# A nanobody against a DUF2255 family protein

The target was a DUF2255 family protein from a Chloroflexota bacterium.

Target sequence: MKGMAKKSEDLLWKLAESDEVDIETRRDAKSPLHRTTIWIVPTEDGIYIRSYKGKKGRWYQEAIANPHVTIRVGRRKGAARAEPEHSPLVIRAVNAAYRKKYGERWPEETKEMFKRSILPTTLRLTPA

Starting nanobody, numbered sequentially along the chain: EVQLVESGGGLVQAGGSLRLSCVASGITIKNSMMAWYRQPPGNERDWVATIGEEETYYADSVKGRFTVSRDNAKNTLYLQMNSLEPEDTATYYCWDFFHNIWGQGTLVTVSS

The two are predicted to dock like this:
């Protein structure tokens, strides 16, 4: 059991190395599954995602309603739990991670992730 | 010059209440993302509560006992602390996310 948990954690971190990932979400077990391409950032403490459409983003609304999500890169996939992060110091560290990963290649798109409407959509991913 | 100044700390018995204030000058705090943090003696600074434009969030350890609020006319952030426990003893700090500034802190001591 411990080996399985560590293996799942390692997979999620490897998936987070990709520039883009797909997140699979659904509101509940009876709802359709949706797949959305998103950015993903590792920090020293964890792995984080944000909705560039803010709270109106479908995948975000589904993840809030049902935190069990799947992260996918090509044929590789990992189950995760998405939980809101509201500590502003953590949010600031996540901003730095976005700048480090995307800021030189996509400076204007990276700045969009720091808008007041976007910051509250920060979710921490942990292995499911 | 931008400053946040906390006040309202002091000595209180367990079960008691205290209201902390954080007065901002040099900035307007309306619609800003602001937070209260606390640092227990000999420990790291812990998140307590966040207030955004319309929403509030709390650490599990204070939910139902603490309330964060904002008075835009007075440019002041508040933390109402009820049912205080000895574990709430700490220096309390307010913080403004967008300006990245901290207050000096106000000490709260809860005696048993």
């Amino acid at each position: 059991m411990k080996g399985m948990a560590k293996k799942s954690e390692d997979l999620l971190w490897k998936l987070a190395e990709s520039d883009e990932v797909d997140i699979e979400t659904r509101r509940d077990a009876k709802s359709p599954l949706h797949r959305t391409t998103i950015w993903i950032v590792p920090t020293e403490d964890g792995i984080y995602i944000r909705s560039y459409k803010g709270k109106k983003g479908r995948w975000y609304q589904e993840a809030i309603a049902n935190p069990h999500v799947t992260i996918r890169v090509g044929r590789r996939k990992g189950a995760a739990r998405a939980e809101p992060e509201h500590s502003p110091l953590v949010i600031r560290a996540v901003n730095a991670a976005y700048r480090k990963k995307y800021g030189e290649r996509w400076p204007e798109e990276t700045k969009e992730m720091f808008k007041r409407s976007i910051l509250p959509t920060t979710l921490r991913l942990t292995p499911a | 010059e931008v400053q946040l100044v906390e006040s309202g700390g002091g000595l209180v018995q367990a079960g008691g209440s205290l209201r902390l204030s954080c007065v901002a000058s040099g900035i307007t705090i309306k619609n800003s993302m602001m937070a209260w943090y606390r640092q227990p003696p000999g420990n790291e600074r812990d998140w307590v509560a966040t207030i955004g434009e319309e929403e509030t969030y709390y650490a599990d350890s204070v939910k139902g006992r603490f309330t964060v609020s904002r008075d835009n006319a007075k440019n002041t952030l508040y933390l109402q602390m009820n049912s205080l426990e000895p574990e709430d003893t700490a220096t309390y700090y307010c913080w403004d996310f967008f300006h990245n500034i901290w207050g000096q802190g106000t000490l709260v001591t809860v005696s048993s």

All structures and changes in binding described here were computed, not measured.

## CDR2 and the target's His86

Thr50 to Asp and Tyr57 to Leu, applied together, yielded a far looser predicted binder. In the starting nanobody, Thr50 hydrogen-bonded to the backbone of the target's His86 and lay against Pro88, while Tyr57 rested on His86. The mutant could not be placed reliably on the target, so its contacts were unknown and neither swap could be singled out.

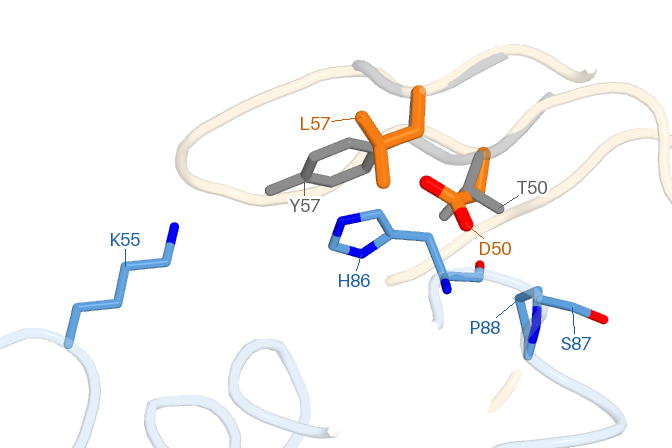
Thr50 to Asp and Tyr57 to Leu, overlaid on the earlier pose near Lys55, His86, Ser87 and Pro88, with old side chains gray, new ones orange and target residues blue. Dashes in these pictures mark polar contacts in a single prediction; the description keeps to bonds found in a majority of the models.

With Thr50 to Ser alone, the predicted grip on the target loosened sharply, and the pose was again uncertain. Serine keeps a hydroxyl but lacks threonine's methyl group. That methyl may have fitted against the target's Pro88 or held the hydroxyl toward the His86 backbone.

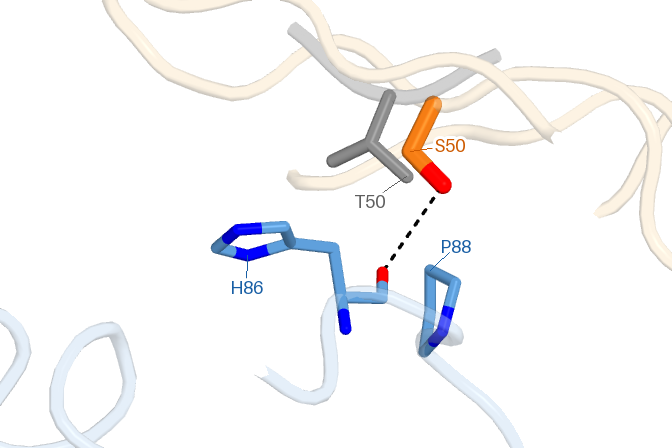
Thr50 to Ser, beside the target's His86 and Pro88.

## CDR3 and the target's helix

Where Phe97 was changed to Thr, predicted affinity dropped steeply. This CDR3 ring had touched Pro88, Ile91 and Arg92 on a target helix, along with Leu119 on a loop. No dependable pose emerged, but a small polar side chain probably could not cover that largely nonpolar patch.

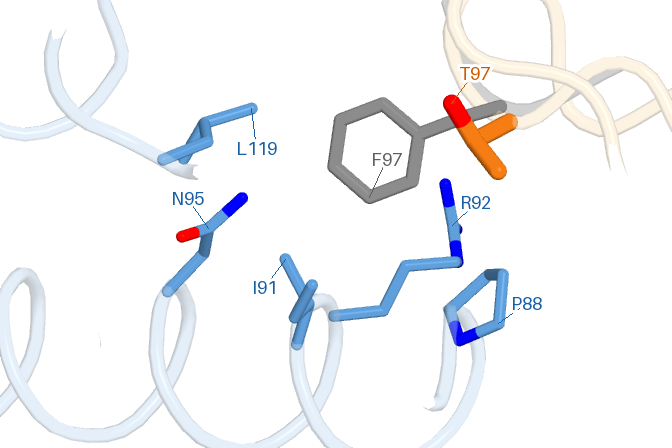
Phe97 to Thr, with the target's Pro88, Ile91, Arg92, Asn95 and Leu119.

Against the best design so far, still the starting one, the mutant combining Phe97 to Tyr, Phe98 to Ile and Asn100 to Tyr lost heavily on predicted affinity. Phe98 had leaned on the target's Arg116 and Leu119, and Asn100 had hydrogen-bonded to Arg92. Tyrosine kept a ring at 97 but added a hydroxyl, which may have suited the patch poorly. With three swaps and no settled pose, the cause stayed open.

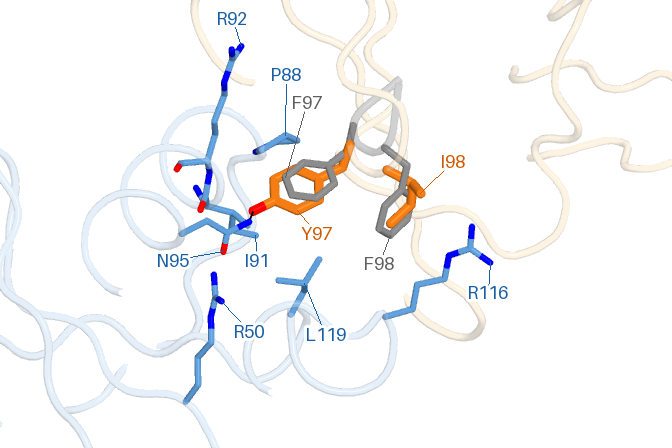
Phe97 to Tyr and Phe98 to Ile, near target residues including Pro88, Ile91, Arg92, Arg116 and Leu119.

## Around the target's His86 and Pro88

For the mutant with Thr50 to Arg and Phe97 to Ala, predicted affinity fell a long way, and its placement was doubtful. Both original side chains had met the target's Pro88. Alanine removed the ring, and arginine put a long, charged chain where a compact one had sat. Either might have been enough.

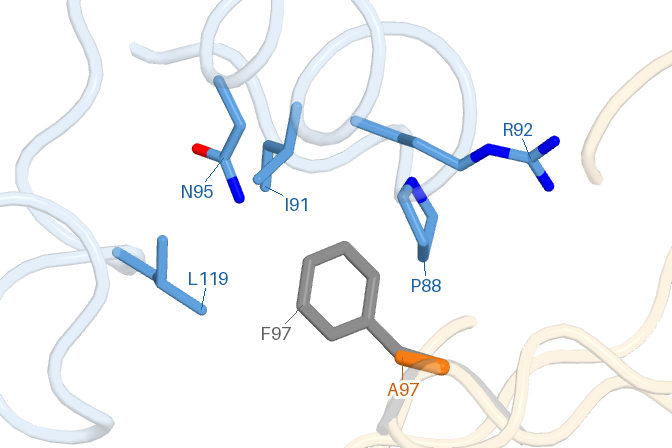
Phe97 to Ala, overlaid on the earlier pose among the target's Pro88, Ile91, Arg92 and Leu119.

Tyr57 to Arg was expected to weaken binding greatly, and it left no convincing pose. As a lone swap, it suggested that the tyrosine lying on the target's His86 mattered in its own right. Arginine may have matched that ring poorly, and its positive charge would have been near the target's Lys55.

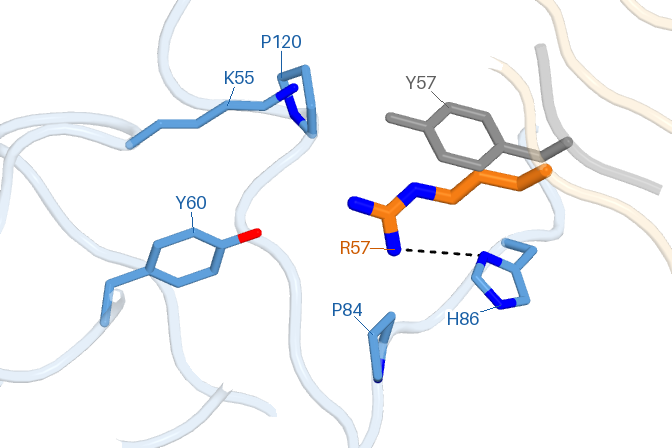
Tyr57 to Arg, near the target's Lys55, Tyr60, Pro84, His86 and Pro120.

Tyr57 to Glu, Phe98 to Gln and Asn100 to Glu together yielded a much looser predicted binder, with no reliable pose. Glutamates might seem good partners for the target's Lys55 and Arg92. However, the mutant also gave up the rings that had met His86, Arg116 and Leu119, and any benefit from charge apparently fell short.

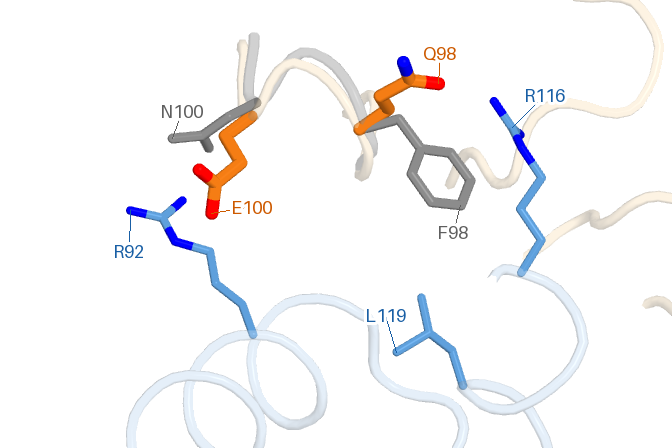
Phe98 to Gln and Asn100 to Glu, overlaid on the earlier pose beside the target's Arg92, Arg116 and Leu119.

With Thr50 to Phe, Tyr57 to Lys and Trp95 to Leu, the modelled grip loosened severely. Trp95, in CDR3, had spread across the target's Pro88, Leu89 and Arg92, and leucine offered less surface. The other swaps disturbed two positions already found sensitive, and the uncertain pose could not apportion the loss.

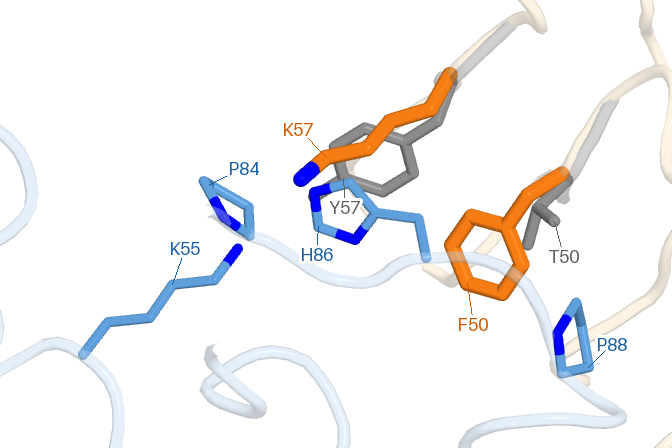
Thr50 to Phe and Tyr57 to Lys, overlaid on the earlier pose near the target's Lys55, Pro84, His86 and Pro88.

## CDR1, the other loops and the target's Arg116

Where Ser32 became Tyr and Trp95 became His, predicted affinity declined, and no pose was trustworthy. Ser32, in CDR1, had only grazed the target's Arg116. The smaller, more polar histidine may have covered the helix less well than tryptophan, although the added bulk at 32 could also have interfered.

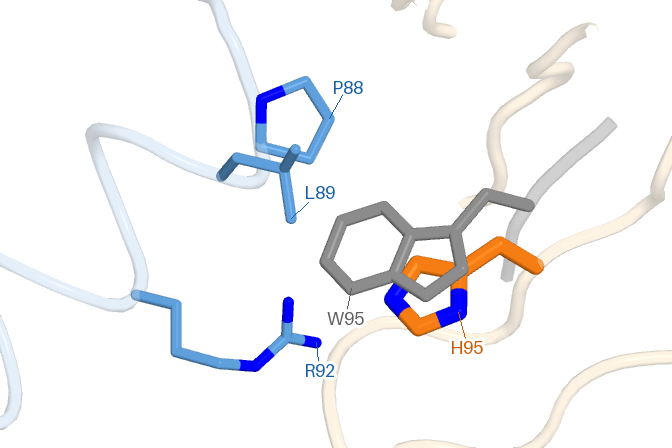
Trp95 to His, with the target's Pro88, Leu89 and Arg92.

Against the best design so far, the Asn31 to Ser mutant roughly tied on predicted affinity. Both residues hydrogen-bonded to the target's Arg116 through the nanobody's backbone, which probably explained why the side chain mattered little. The swap was not kept at this stage.

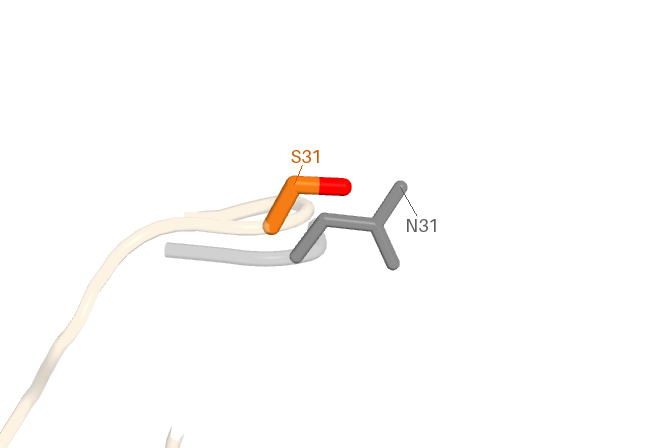
Asn31 to Ser, with no target residue close enough to be drawn.

For the mutant with Thr50 to Met and Phe97 to Gln, computed affinity fell markedly, and the pose was unresolved. Methionine had no hydroxyl to offer the target's His86 backbone, and glutamine brought a polar amide to the patch around Ile91 and Leu119. Both were plausible causes.

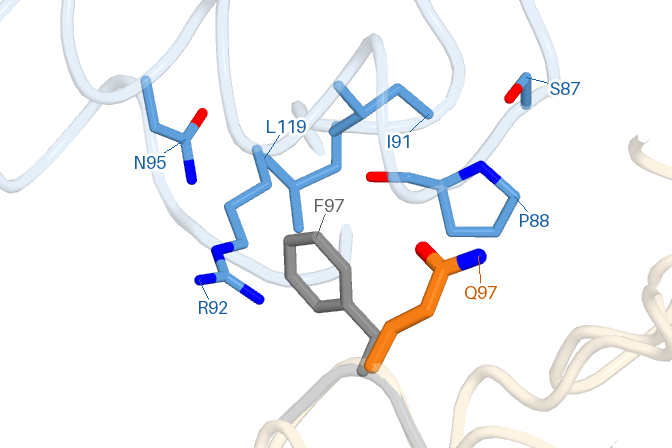
Phe97 to Gln, overlaid on the earlier pose near the target's Pro88, Ile91, Arg92 and Leu119.

Ile29 to Val in CDR1, with His99 to Asp in CDR3, was predicted to weaken binding greatly. Neither original residue had touched the target consistently, and the mutant could not be placed with confidence. The contacts did not explain this result, though a change in loop shape was possible.

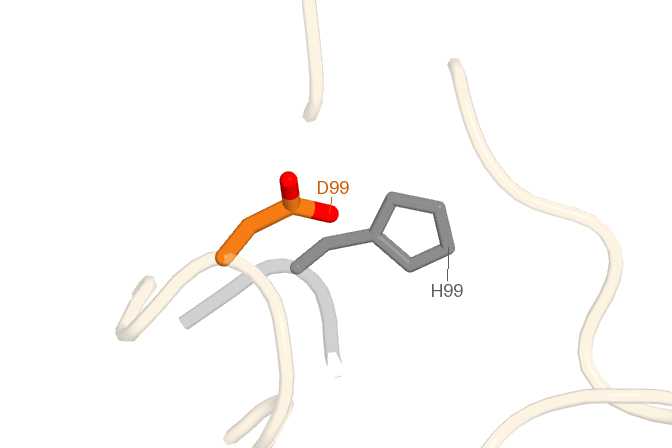
His99 to Asp, with no target residue close enough to be drawn.

## Facing the target's Lys55 and Leu119

Asn31 to Ser, Glu53 to Asp and Glu55 to Asp together yielded a tighter predicted binder. Ser31 kept the backbone bond to the target's Arg116, Asp55 kept the salt bridge to Lys55, and position 53 made no steady contact before or after. Since Ser31 alone had been neutral, the shorter, less flexible CDR2 acids may have helped, but the contacts showed no clear reason. This became the best design so far, and all three swaps were carried forward.

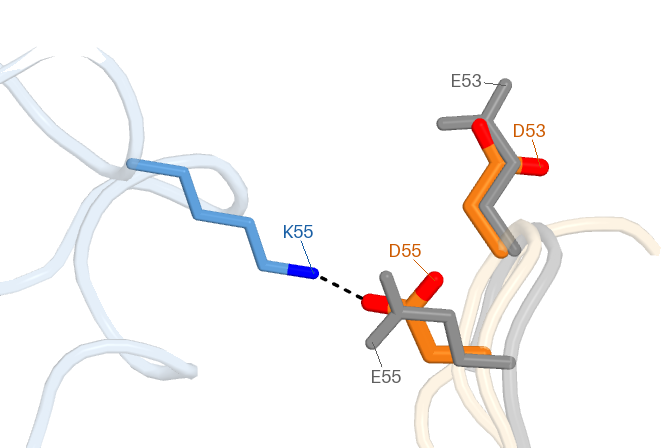
Glu55 to Asp and Glu53 to Asp, with the target's Lys55.

With Phe97 to Trp and Phe98 to Met, the predicted grip tightened greatly. Trp97 retained the contacts with the target's Pro88, Ile91, Arg92 and Leu119, and added a backbone hydrogen bond to Arg92. Nearby, the nanobody's Asn100 lay against Arg92 but no longer hydrogen-bonded to it. Met98 made no steady contact, giving up those of Phe98 with Arg116 and Leu119. The broader ring probably filled the patch better, although neither swap was tested alone. Both were kept.

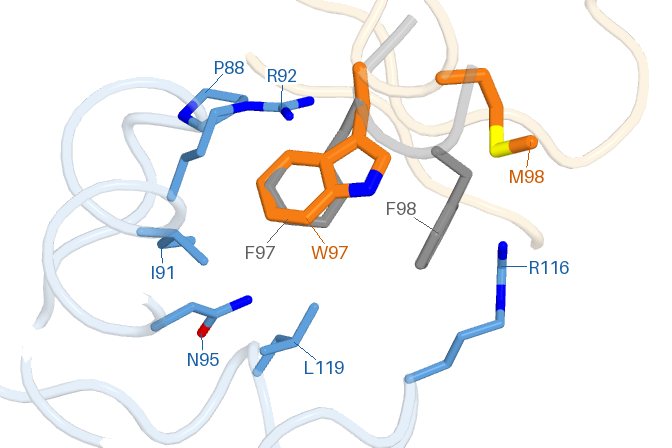
Phe97 to Trp and Phe98 to Met, near the target's Pro88, Ile91, Arg92, Arg116 and Leu119.

## CDR2 and the target's Pro120

Where Gly52 was changed to Phe, predicted affinity climbed. Glycine had made no steady contact, whereas the new ring settled against the target's Arg116 and Pro120. The nanobody's Tyr57 lost a contact it had been making with Pro120. Aromatic faces pair well with arginine and proline, which likely outweighed that loss. The swap joined the best design so far.

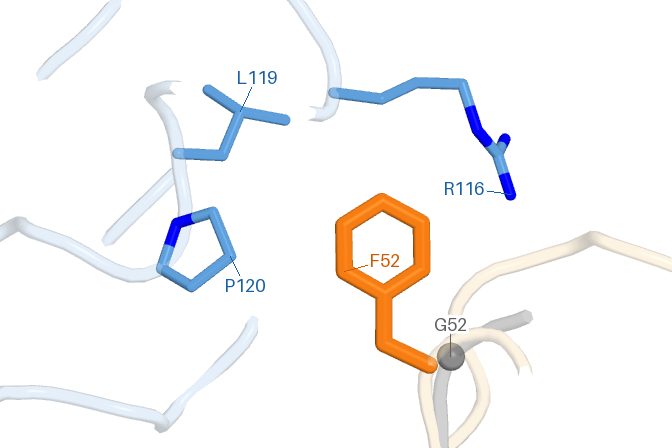
Gly52 to Phe, with the target's Arg116, Leu119 and Pro120.

Against that design, the mutant with Tyr57 to Ile and Trp95 to Phe lost badly on predicted affinity and had no secure pose. Tyr57 by then hydrogen-bonded to the target's Lys55 as well as resting on His86, and isoleucine had neither hydroxyl nor ring. Phenylalanine offered less surface than Trp95 to Pro88, Leu89 and Arg92. Their shares of the loss were unknown, and neither was kept.

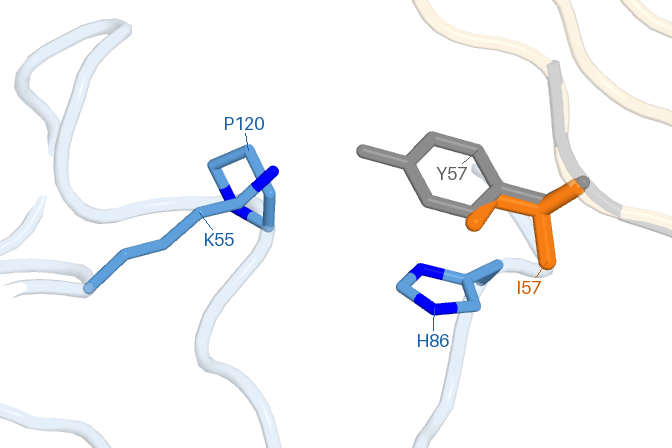
Tyr57 to Ile, overlaid on the earlier pose near the target's Lys55, His86 and Pro120.

## What the target wants from a binder

The best design overall carried Ser31, Phe52, Asp53, Asp55, Trp97 and Met98. It was predicted to bind far better than the starting nanobody, with a confidently modelled interface.

Final sequence: EVQLVESGGGLVQAGGSLRLSCVASGITIKSSMMAWYRQPPGNERDWVATIFDEDTYYADSVKGRFTVSRDNAKNTLYLQMNSLEPEDTATYYCWDWMHNIWGQGTLVTVSS

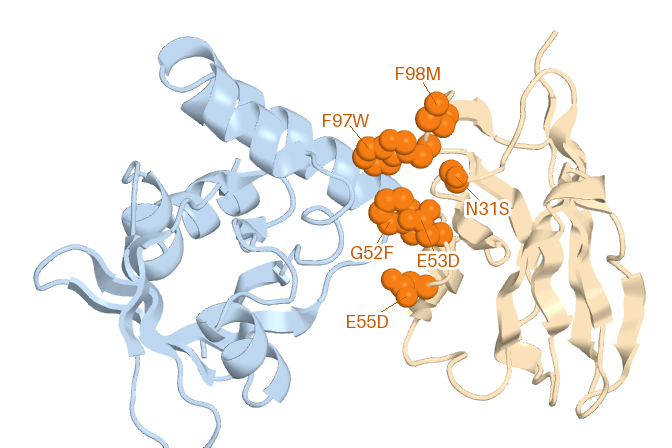
The final complex, with the target pale blue, the nanobody pale orange and the side chains that differ from the start as orange spheres.

The predictions favored broad aromatic side chains over the target's helix: Trp95 across Pro88, Leu89 and Arg92, and Trp97 reaching Ile91 and Leu119. The nanobody's Met33 and Ala35 also met Pro88. From the framework, Tyr37 hydrogen-bonded to Ser87 and the Leu89 backbone, Trp47 lay on His86 and Ser87, and Trp102 touched Leu89, though none of these five supporting positions was varied.

In CDR2, the models favored Thr50 at the His86 backbone, Tyr57 between His86 and Lys55, and a ring at 52 against Arg116 and Pro120. Short acids suited the target's positive charges, with Asp55 bridging to Lys55 and, in the final model, Asp53 to Arg116. Position 31 accepted either Asn or Ser, and the ring at 98 proved dispensable alongside Trp97.

The predictions argued against replacing Thr50, even with serine, removing the ring at 57, or putting a small or polar residue at 97. Shrinking Trp95 also looked unfavorable, though it was only tried with other swaps. Even residues without steady contact called for care, as Ile29 and His99 showed when changed together.